Antibody Fv designs against an HPt domain protein

The target is an HPt domain-containing protein from unclassified Bacteroidota, and the sequence used may be a single domain of it: MIQLDLSYLQTISRGDQTFIKEMLTMFLTTTFPELTELKQHAASQSLDMLGSTAHKMKAPIQILGVPVVSDLVLEIETIGKFHVGADSLPQKIELLEGYLKELENQINAILKA

Its site combines a hydrophobic helical surface (Tyr8, Ile12, Phe19, Met23, Met26, Ala59, Pro60 and Ile63) with a polar loop running from Arg14 to Gln17. All structures and binding outcomes here are predicted, not measured.

The starting antibody Fv is: VH: EVQLQESGPSLVKPSQTLSLTCSVTGDTDTGVKYSWIRKFPGNKLEYMGYINSSGSTYYHPSLKSRISITRDTSKNQYYLQLNSVTTEDTATYYCARGHLSYWGQGTSVTVSS VL: DIVLTQSPATLSVTPGDSVSLSCRASQSVLFFLHWYQQKSHESPRLLIKYASQSVSGIPSRFSGSGSGTDFTLSINSVETEDFGMYFCQQQGPKRDTFGGGTKLEIK

Folding the sequences together gives this model.
Amino acid sequence: MIQLDLSYLQTISRGDQTFIKEMLTMFLTTTFPELTELKQHAASQSLDMLGSTAHKMKAPIQILGVPVVSDLVLEIETIGKFHVGADSLPQKIELLEGYLKELENQINAILKA
Amino acid sequence: EVQLQESGPSLVKPSQTLSLTCSVTGDTDTGVKYSWIRKFPGNKLEYMGYINSSGSTYYHPSLKSRISITRDTSKNQYYLQLNSVTTEDTATYYCARGHLSYWGQGTSVTVSS
Amino acid sequence: DIVLTQSPATLSVTPGDSVSLSCRASQSVLFFLHWYQQKSHESPRLLIKYASQSVSGIPSRFSGSGSGTDFTLSINSVETEDFGMYFCQQQGPKRDTFGGGTKLEIK
Repeated sequence: MIQLDLSYLQTISRGDQTFIKEMLTMFLTTTFPELTELKQHAASQSLDMLGSTAHKMKAPIQILGVPVVSDLVLEIETIGKFHVGADSLPQKIELLEGYLKELENQINAILKA
Repeated sequence: EVQLQESGPSLVKPSQTLSLTCSVTGDTDTGVKYSWIRKFPGNKLEYMGYINSSGSTYYHPSLKSRISITRDTSKNQYYLQLNSVTTEDTATYYCARGHLSYWGQGTSVTVSS
Repeated sequence: DIVLTQSPATLSVTPGDSVSLSCRASQSVLFFLHWYQQKSHESPRLLIKYASQSVSGIPSRFSGSGSGTDFTLSINSVETEDFGMYFCQQQGPKRDTFGGGTKLEIK
């Protein structure tokens, strides 16, 4: 199971604790709509758009310190950009969704505290 | 709604100390940092420094020998002191909350004989 | 320090034109890049936060894109109230810095 890591966010917060909760909230409100877009582009075989959507998802995920998820988003972006390996997209997107739901649970637990 | 207002002298002589106050109303979050920024003639913005919720400060290296940022949390006021001013310190001075999402109206300071 | 280079320094346009303003960072700031508008005698107004996130009360003609080192503010169909200064500002792991600004003026 993946575990988020707040150390990067803690560093750039510069002692602003509200910033960390704001970033986690923003992740929840932006990333899941982007996942929905990613699924739509995969279903319509719109690989350039899929690559662009995956590109937008990279940095928010990187700040959560979860390399396995960051690497998966990069793989999906690369498929969209170079139009190679698209047959693997359904499996990769399903795996990504599972990871994002795990992160959502962890983030919600933090926001509740 | 959070409101920030800068106050202090509009004219300071060279070699004197510039002292400005940022008065904050409507902010119930004690975990945020406050920053001072100035805008020079010609529209260049310079980040001067911050004070965070623990009282730790950061100062721009070019200013660190002359600058002090302090606060009085009981009054919800934040202070800028800039020693040994020259005409090059002529600027509009702003305070800003958090990661610069709320700015005061600014106060214009001229350094002149 | 992270240097933000804005280009062009001045952009002269006719109302109704669509424009793009550039901000390039000397090193990656991920998405911690914000755009501000400042008109004469006003404080800066936040237009776009975190590279591409909309801000409540800002017209939808303003949009942001980019990540890492290269960022763009786009204004679709410039209106007369949009003329003024535009600044980018970064909030990366080091201290906050600002770009030199782009002046948007009427042709």

Numbering is sequential along each chain. Binder residues are marked HC (heavy chain) or LC (light chain), and unmarked residues are the target's. At the start, LC Phe31, LC Phe32 and LC Tyr50 cover the helices, while the HC mostly meets the loop.

The mutant LC F31L/G92Y has far lower predicted affinity than the starting design. LC Phe31 originally lies against Met23, Met26, Ala59, Pro60 and Ile63, and LC Gly92 grazes Arg14. The mutant cannot be placed reliably on the target, so contacts do not show whether the lost ring or the added one is responsible.

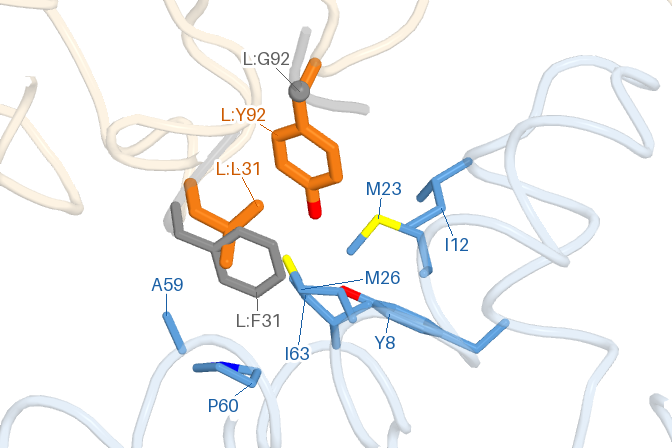
LC F31L/G92Y is shown with old side chains in gray, new ones in orange and target residues, including Met23, Pro60 and Ile63, in blue. The close-ups each come from a single predicted structure, whose polar contacts are dashed; a bond that most other predictions lack is treated as absent in the text.

For HC G31T/LC G92W, the computed binding call is much weaker. HC Gly31 normally makes a backbone-to-backbone hydrogen bond with Gln17, and the mutant gives no dependable complex. Both aromatic replacements of LC Gly92 accompany large losses, which suggests limited room there, though neither is tested alone.

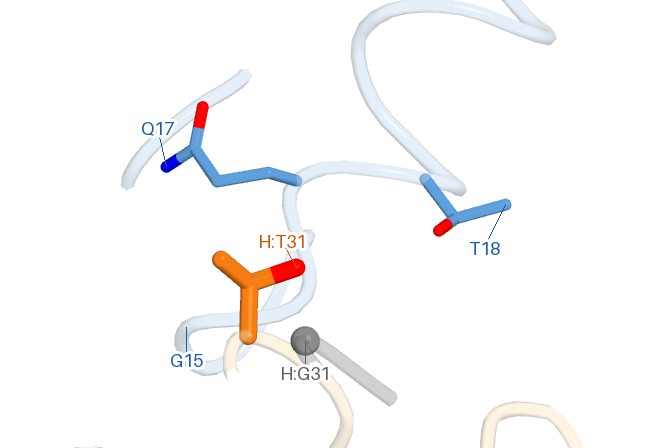
HC G31T is shown with target Gly15, Gln17 and Thr18.

Following HC D29Q/LC F32Y, predicted binding is sharply reduced. HC Asp29 only brushes Thr18, whereas LC Phe32 nestles among Tyr8, Ile12, Phe19, Met23 and Ile63. The mutant's placement is uncertain, but burying a hydroxyl in this hydrophobic pocket is a plausible cost.

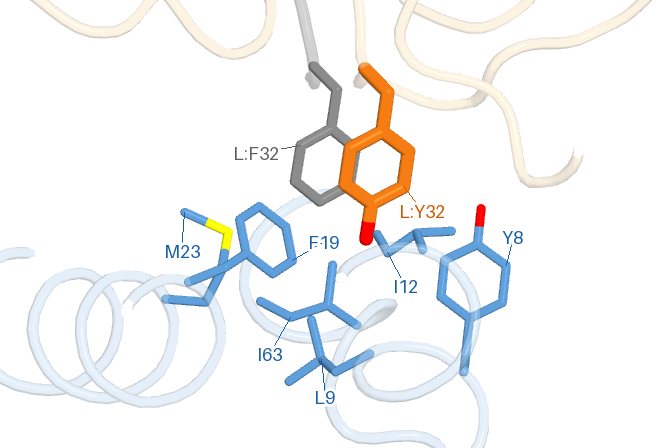
LC F32Y is shown with target Tyr8, Ile12, Phe19, Met23 and Ile63.

With LC Y50F/D96H, the modelled hold on the target is much looser. LC Tyr50, in CDR-L2, rests on Phe19, Met23 and Met26, while LC Asp96 has no consistent partner. No credible complex emerges to distinguish the missing hydroxyl from the new histidine.

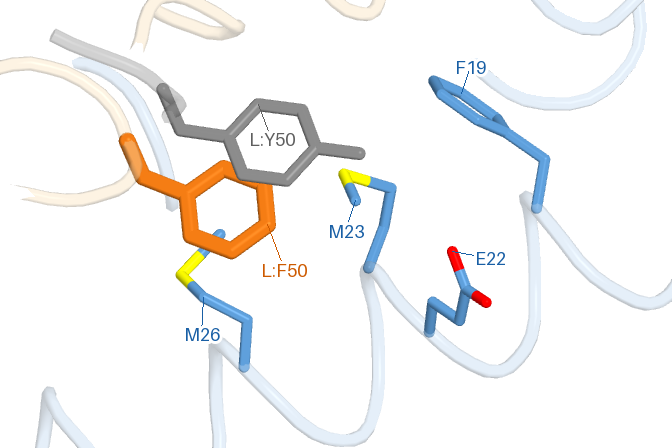
LC Y50F is shown with target Phe19, Glu22, Met23 and Met26.

The mutant LC K94G/R95K roughly matches the starting design in predicted affinity and is not kept. LC Gly94 preserves the lysine's backbone hydrogen bond to Arg14, a bond that needs no side chain, and LC Lys95 stays as marginal as the arginine. HC Asn52 gains contact with Gly15, while LC Tyr50 and LC Gln53 lose Met26.

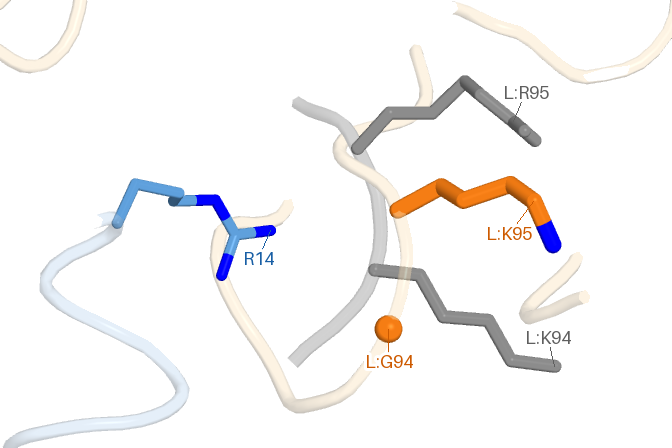
LC K94G/R95K is shown with target Arg14.

For HC D29Q/LC F32W, the computed call is weaker. HC Gln29 remains peripheral. LC Trp32 keeps all of the phenylalanine's partners and adds Leu9, and the HC gains contacts with Gly15 and Asp16, but LC Leu30 loses Tyr8. The larger ring may disturb the fit even as it touches more of the pocket.

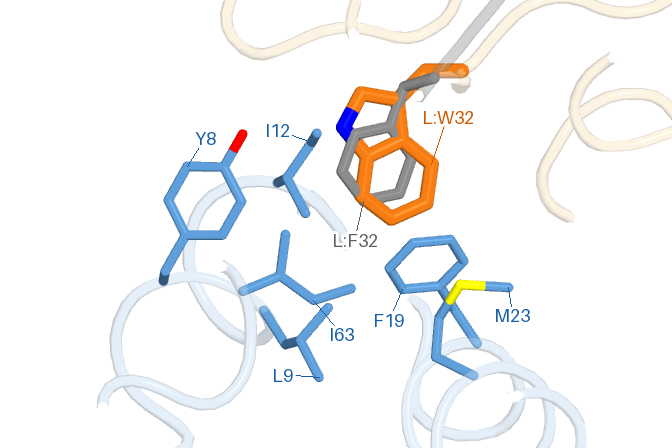
LC F32W is shown with target Tyr8, Leu9, Ile12, Phe19, Met23 and Ile63.

Following HC N52Y/LC Y50F, predicted binding falls steeply. HC Asn52 originally skims Arg14 and Gly15, and the mutant has no trustworthy bound arrangement. This second large loss with LC Y50F hints that the hydroxyl matters, although a bulky tyrosine beside the target loop could also be at fault.

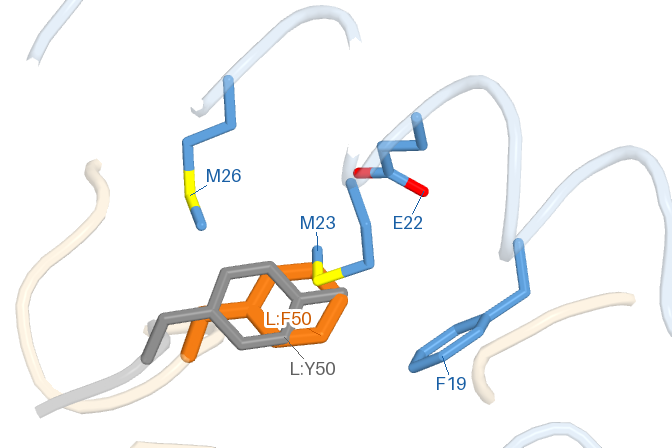
LC Y50F is shown beside target Phe19, Glu22, Met23 and Met26.

With LC Y50K/P93L, the modelled hold is looser. LC Lys50 retains Met23 but gives up Phe19 and Met26, and LC Gln53 also leaves Met26. LC Leu93 reaches Tyr8, Thr11 and Ile12, where proline made little contact, and LC Gln91 gains a hydrogen bond to the Ile12 backbone. These gains apparently cannot replace the tyrosine's broad coverage.

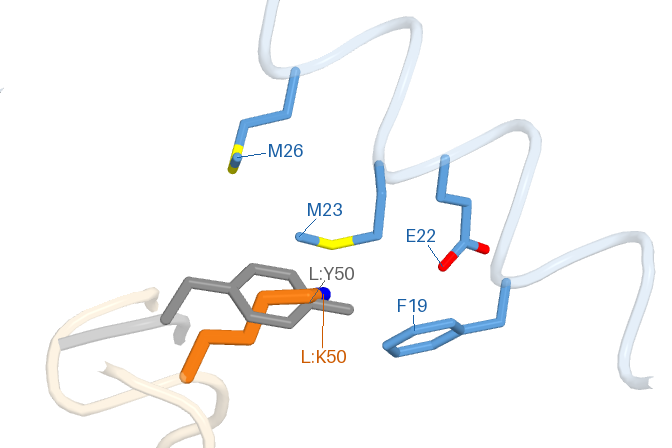
LC Y50K is shown with target Phe19, Glu22, Met23 and Met26.

The mutant HC G98H/LC R95G has lower predicted affinity than the current lead. Before and after, HC position 98 hardly reaches Asp16 and LC position 95 hardly reaches Arg14. LC Pro93 gains Ile12 and LC Tyr50 loses Met26, but the contacts do not clearly explain the decline.

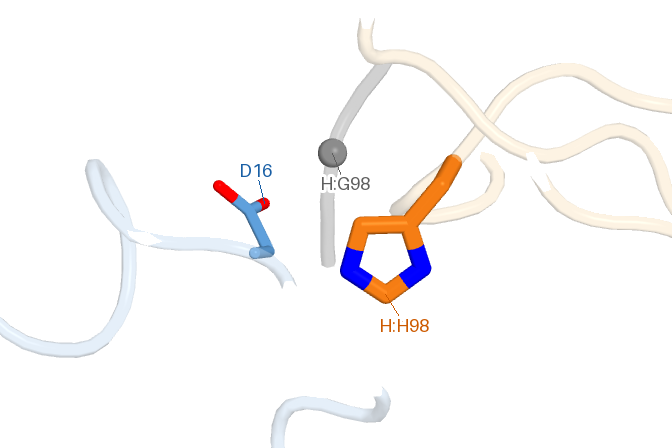
HC G98H is shown with target Asp16.

For HC G98L/LC Q53F, the computed call is again weaker. LC Phe53 keeps the glutamine's contact with Met26 and adds Thr30, and HC Tyr50 gains a hydrogen bond to the Arg14 backbone. HC Leu98 finds no steady partner. Since both replacements of HC Gly98 accompany losses, glycine may help CDR-H3 take its shape.

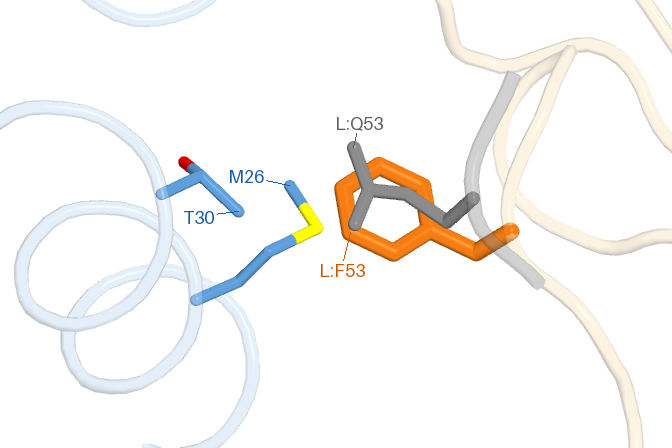
LC Q53F is shown with target Met26 and Thr30.

Following HC Y50I/LC F32Y, predicted binding is greatly reduced, and no reliable complex results. The mutant removes the HC Tyr50 ring that lies against Arg14 and again adds a hydroxyl to LC Phe32 in its hydrophobic pocket. Either could account for the loss.

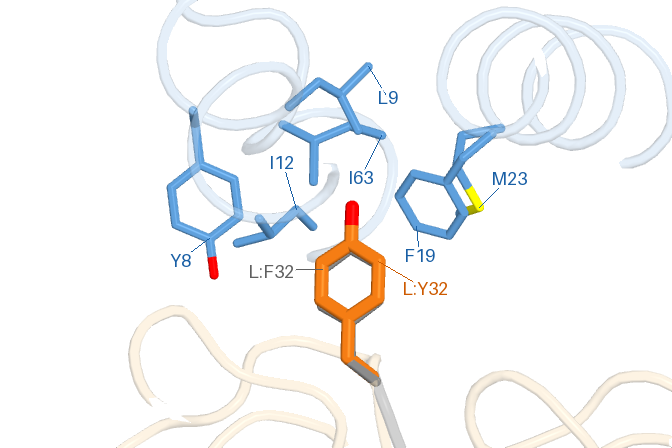
LC F32Y is shown among target Tyr8, Ile12, Phe19, Met23 and Ile63.

With LC F32V/D96G, the modelled hold is far looser, and the binding mode is unresolved. Valine is probably too short to span the pocket from Tyr8 to Met23 as phenylalanine does. Glycine in place of LC Asp96 removes no steady contact but could make CDR-L3 more flexible.

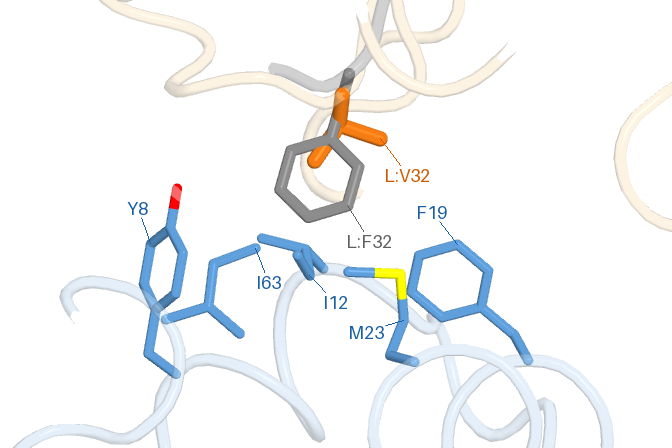
LC F32V is shown with target Tyr8, Ile12, Phe19, Met23 and Ile63.

The mutant HC H99F/LC D96Y has higher predicted affinity and replaces the starting design as the current lead. HC Phe99, in CDR-H3, keeps the histidine's contacts with Asp16 and Phe19 and adds Ser13. LC Tyr96 now lies against Arg14, although LC Gln91 loses Phe19. A nonpolar ring should suit Phe19, and tyrosine can pair favorably with arginine's flat, charged group, so both mutations may contribute.

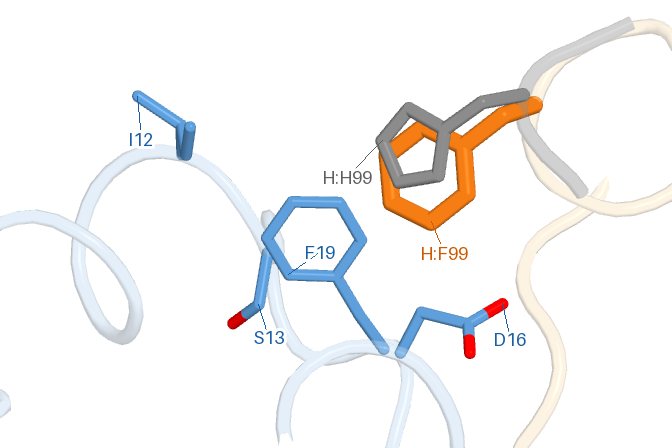
HC H99F is shown with target Ile12, Ser13, Asp16 and Phe19.

For HC V32E/LC Y96Q, the computed call is far weaker than for the current lead. The mutant removes the new ring at Arg14 and introduces a negative charge where HC Val32 grazes the acidic Asp16. Lost packing and charge repulsion are both plausible, but the modelled complex is too uncertain to confirm either.

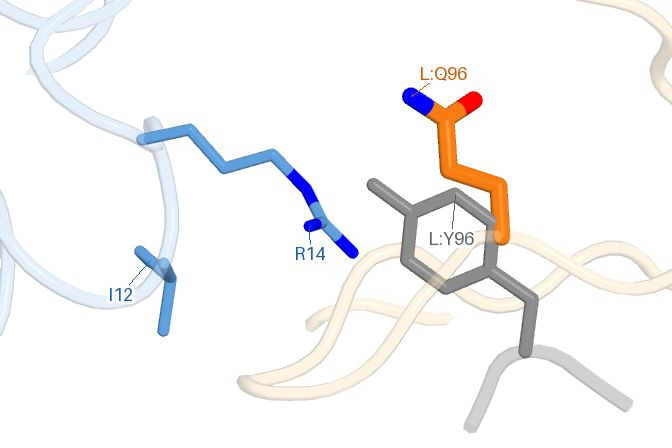
LC Y96Q is shown with target Ile12 and Arg14.

Following HC G31S/LC F31L, predicted binding is enhanced, and both mutations are carried forward. HC Ser31 rests against Gln17 in place of the glycine's backbone hydrogen bond. LC Leu31 gives up Met26 but keeps Ala59, Pro60 and Ile63, and LC Leu30 gains Ile63. Leucine is therefore tolerated here, which points to LC G92Y as the first mutant's problem, although the background has since changed.

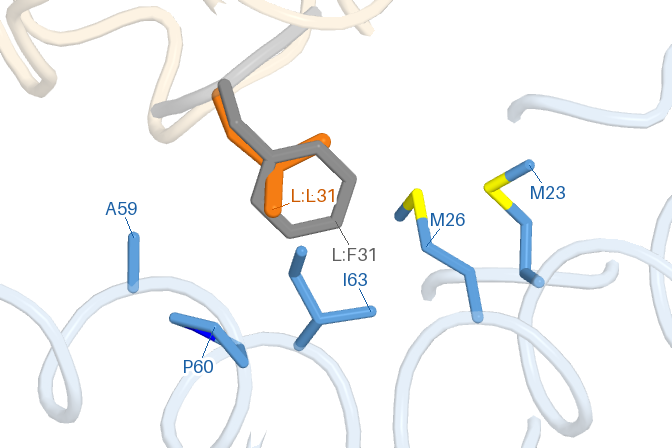
LC F31L is shown with target Met26, Ala59, Pro60 and Ile63.

With HC K33L/LC R95V, the modelled hold is tighter, and this mutant becomes the current lead. HC Leu33 lies against Arg14 as the lysine did, while LC position 95 has no steady contact before or after. The contacts alone do not explain the gain, but removing two positive charges may ease the approach to Arg14.

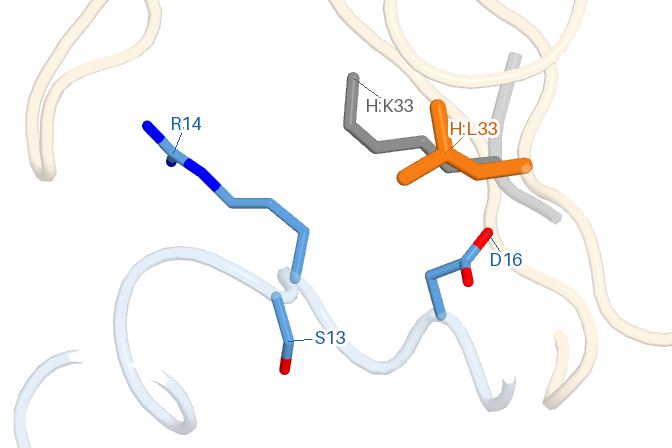
HC K33L is shown with target Ser13, Arg14 and Asp16.

The best design overall carries HC G31S/K33L/H99F and LC F31L/R95V/D96Y. It has a confidently modelled interface and is predicted to bind far better than the start: VH: EVQLQESGPSLVKPSQTLSLTCSVTGDTDTSVLYSWIRKFPGNKLEYMGYINSSGSTYYHPSLKSRISITRDTSKNQYYLQLNSVTTEDTATYYCARGFLSYWGQGTSVTVSS VL: DIVLTQSPATLSVTPGDSVSLSCRASQSVLLFLHWYQQKSHESPRLLIKYASQSVSGIPSRFSGSGSGTDFTLSINSVETEDFGMYFCQQQGPKVYTFGGGTKLEIK

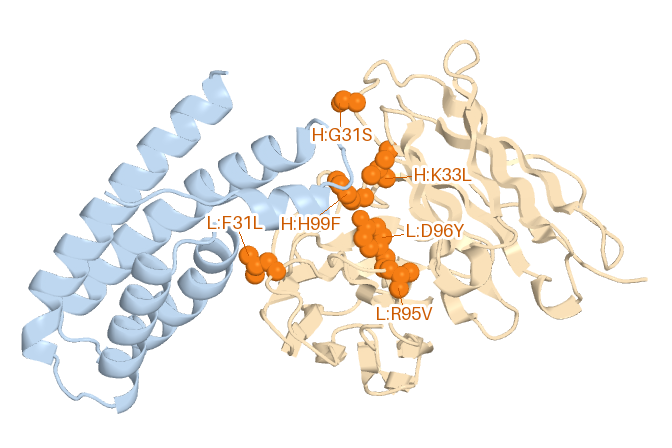
The final complex is shown with the target in pale blue, the binder in pale orange and side chains that differ from the start as orange spheres.

On the target's helices, the predictions favor closely fitted hydrophobic side chains. LC Phe32 fills the central pocket, LC Leu30 and LC Leu31 cover the patch around Ile63, and LC Tyr50 spans Phe19, Met23 and Met26. Beside them, framework LC Lys49 forms a salt bridge with Glu22, and HC Phe99 links Phe19 to Ser13 and Asp16.

At the loop, they favor uncharged side chains around Arg14: HC Leu33, HC Tyr50 and LC Tyr96. Hydrogen bonds to Arg14 come from HC Asn52 and the backbone of LC residues 92 to 94.

The predictions argue against resizing LC Phe32 or giving it a hydroxyl, replacing LC Tyr50, adding bulk at LC Gly92 or HC Gly98, stripping rings from around Arg14, and placing an acid near Asp16. Because every mutation is tested in a pair, these preferences for single positions remain inferences.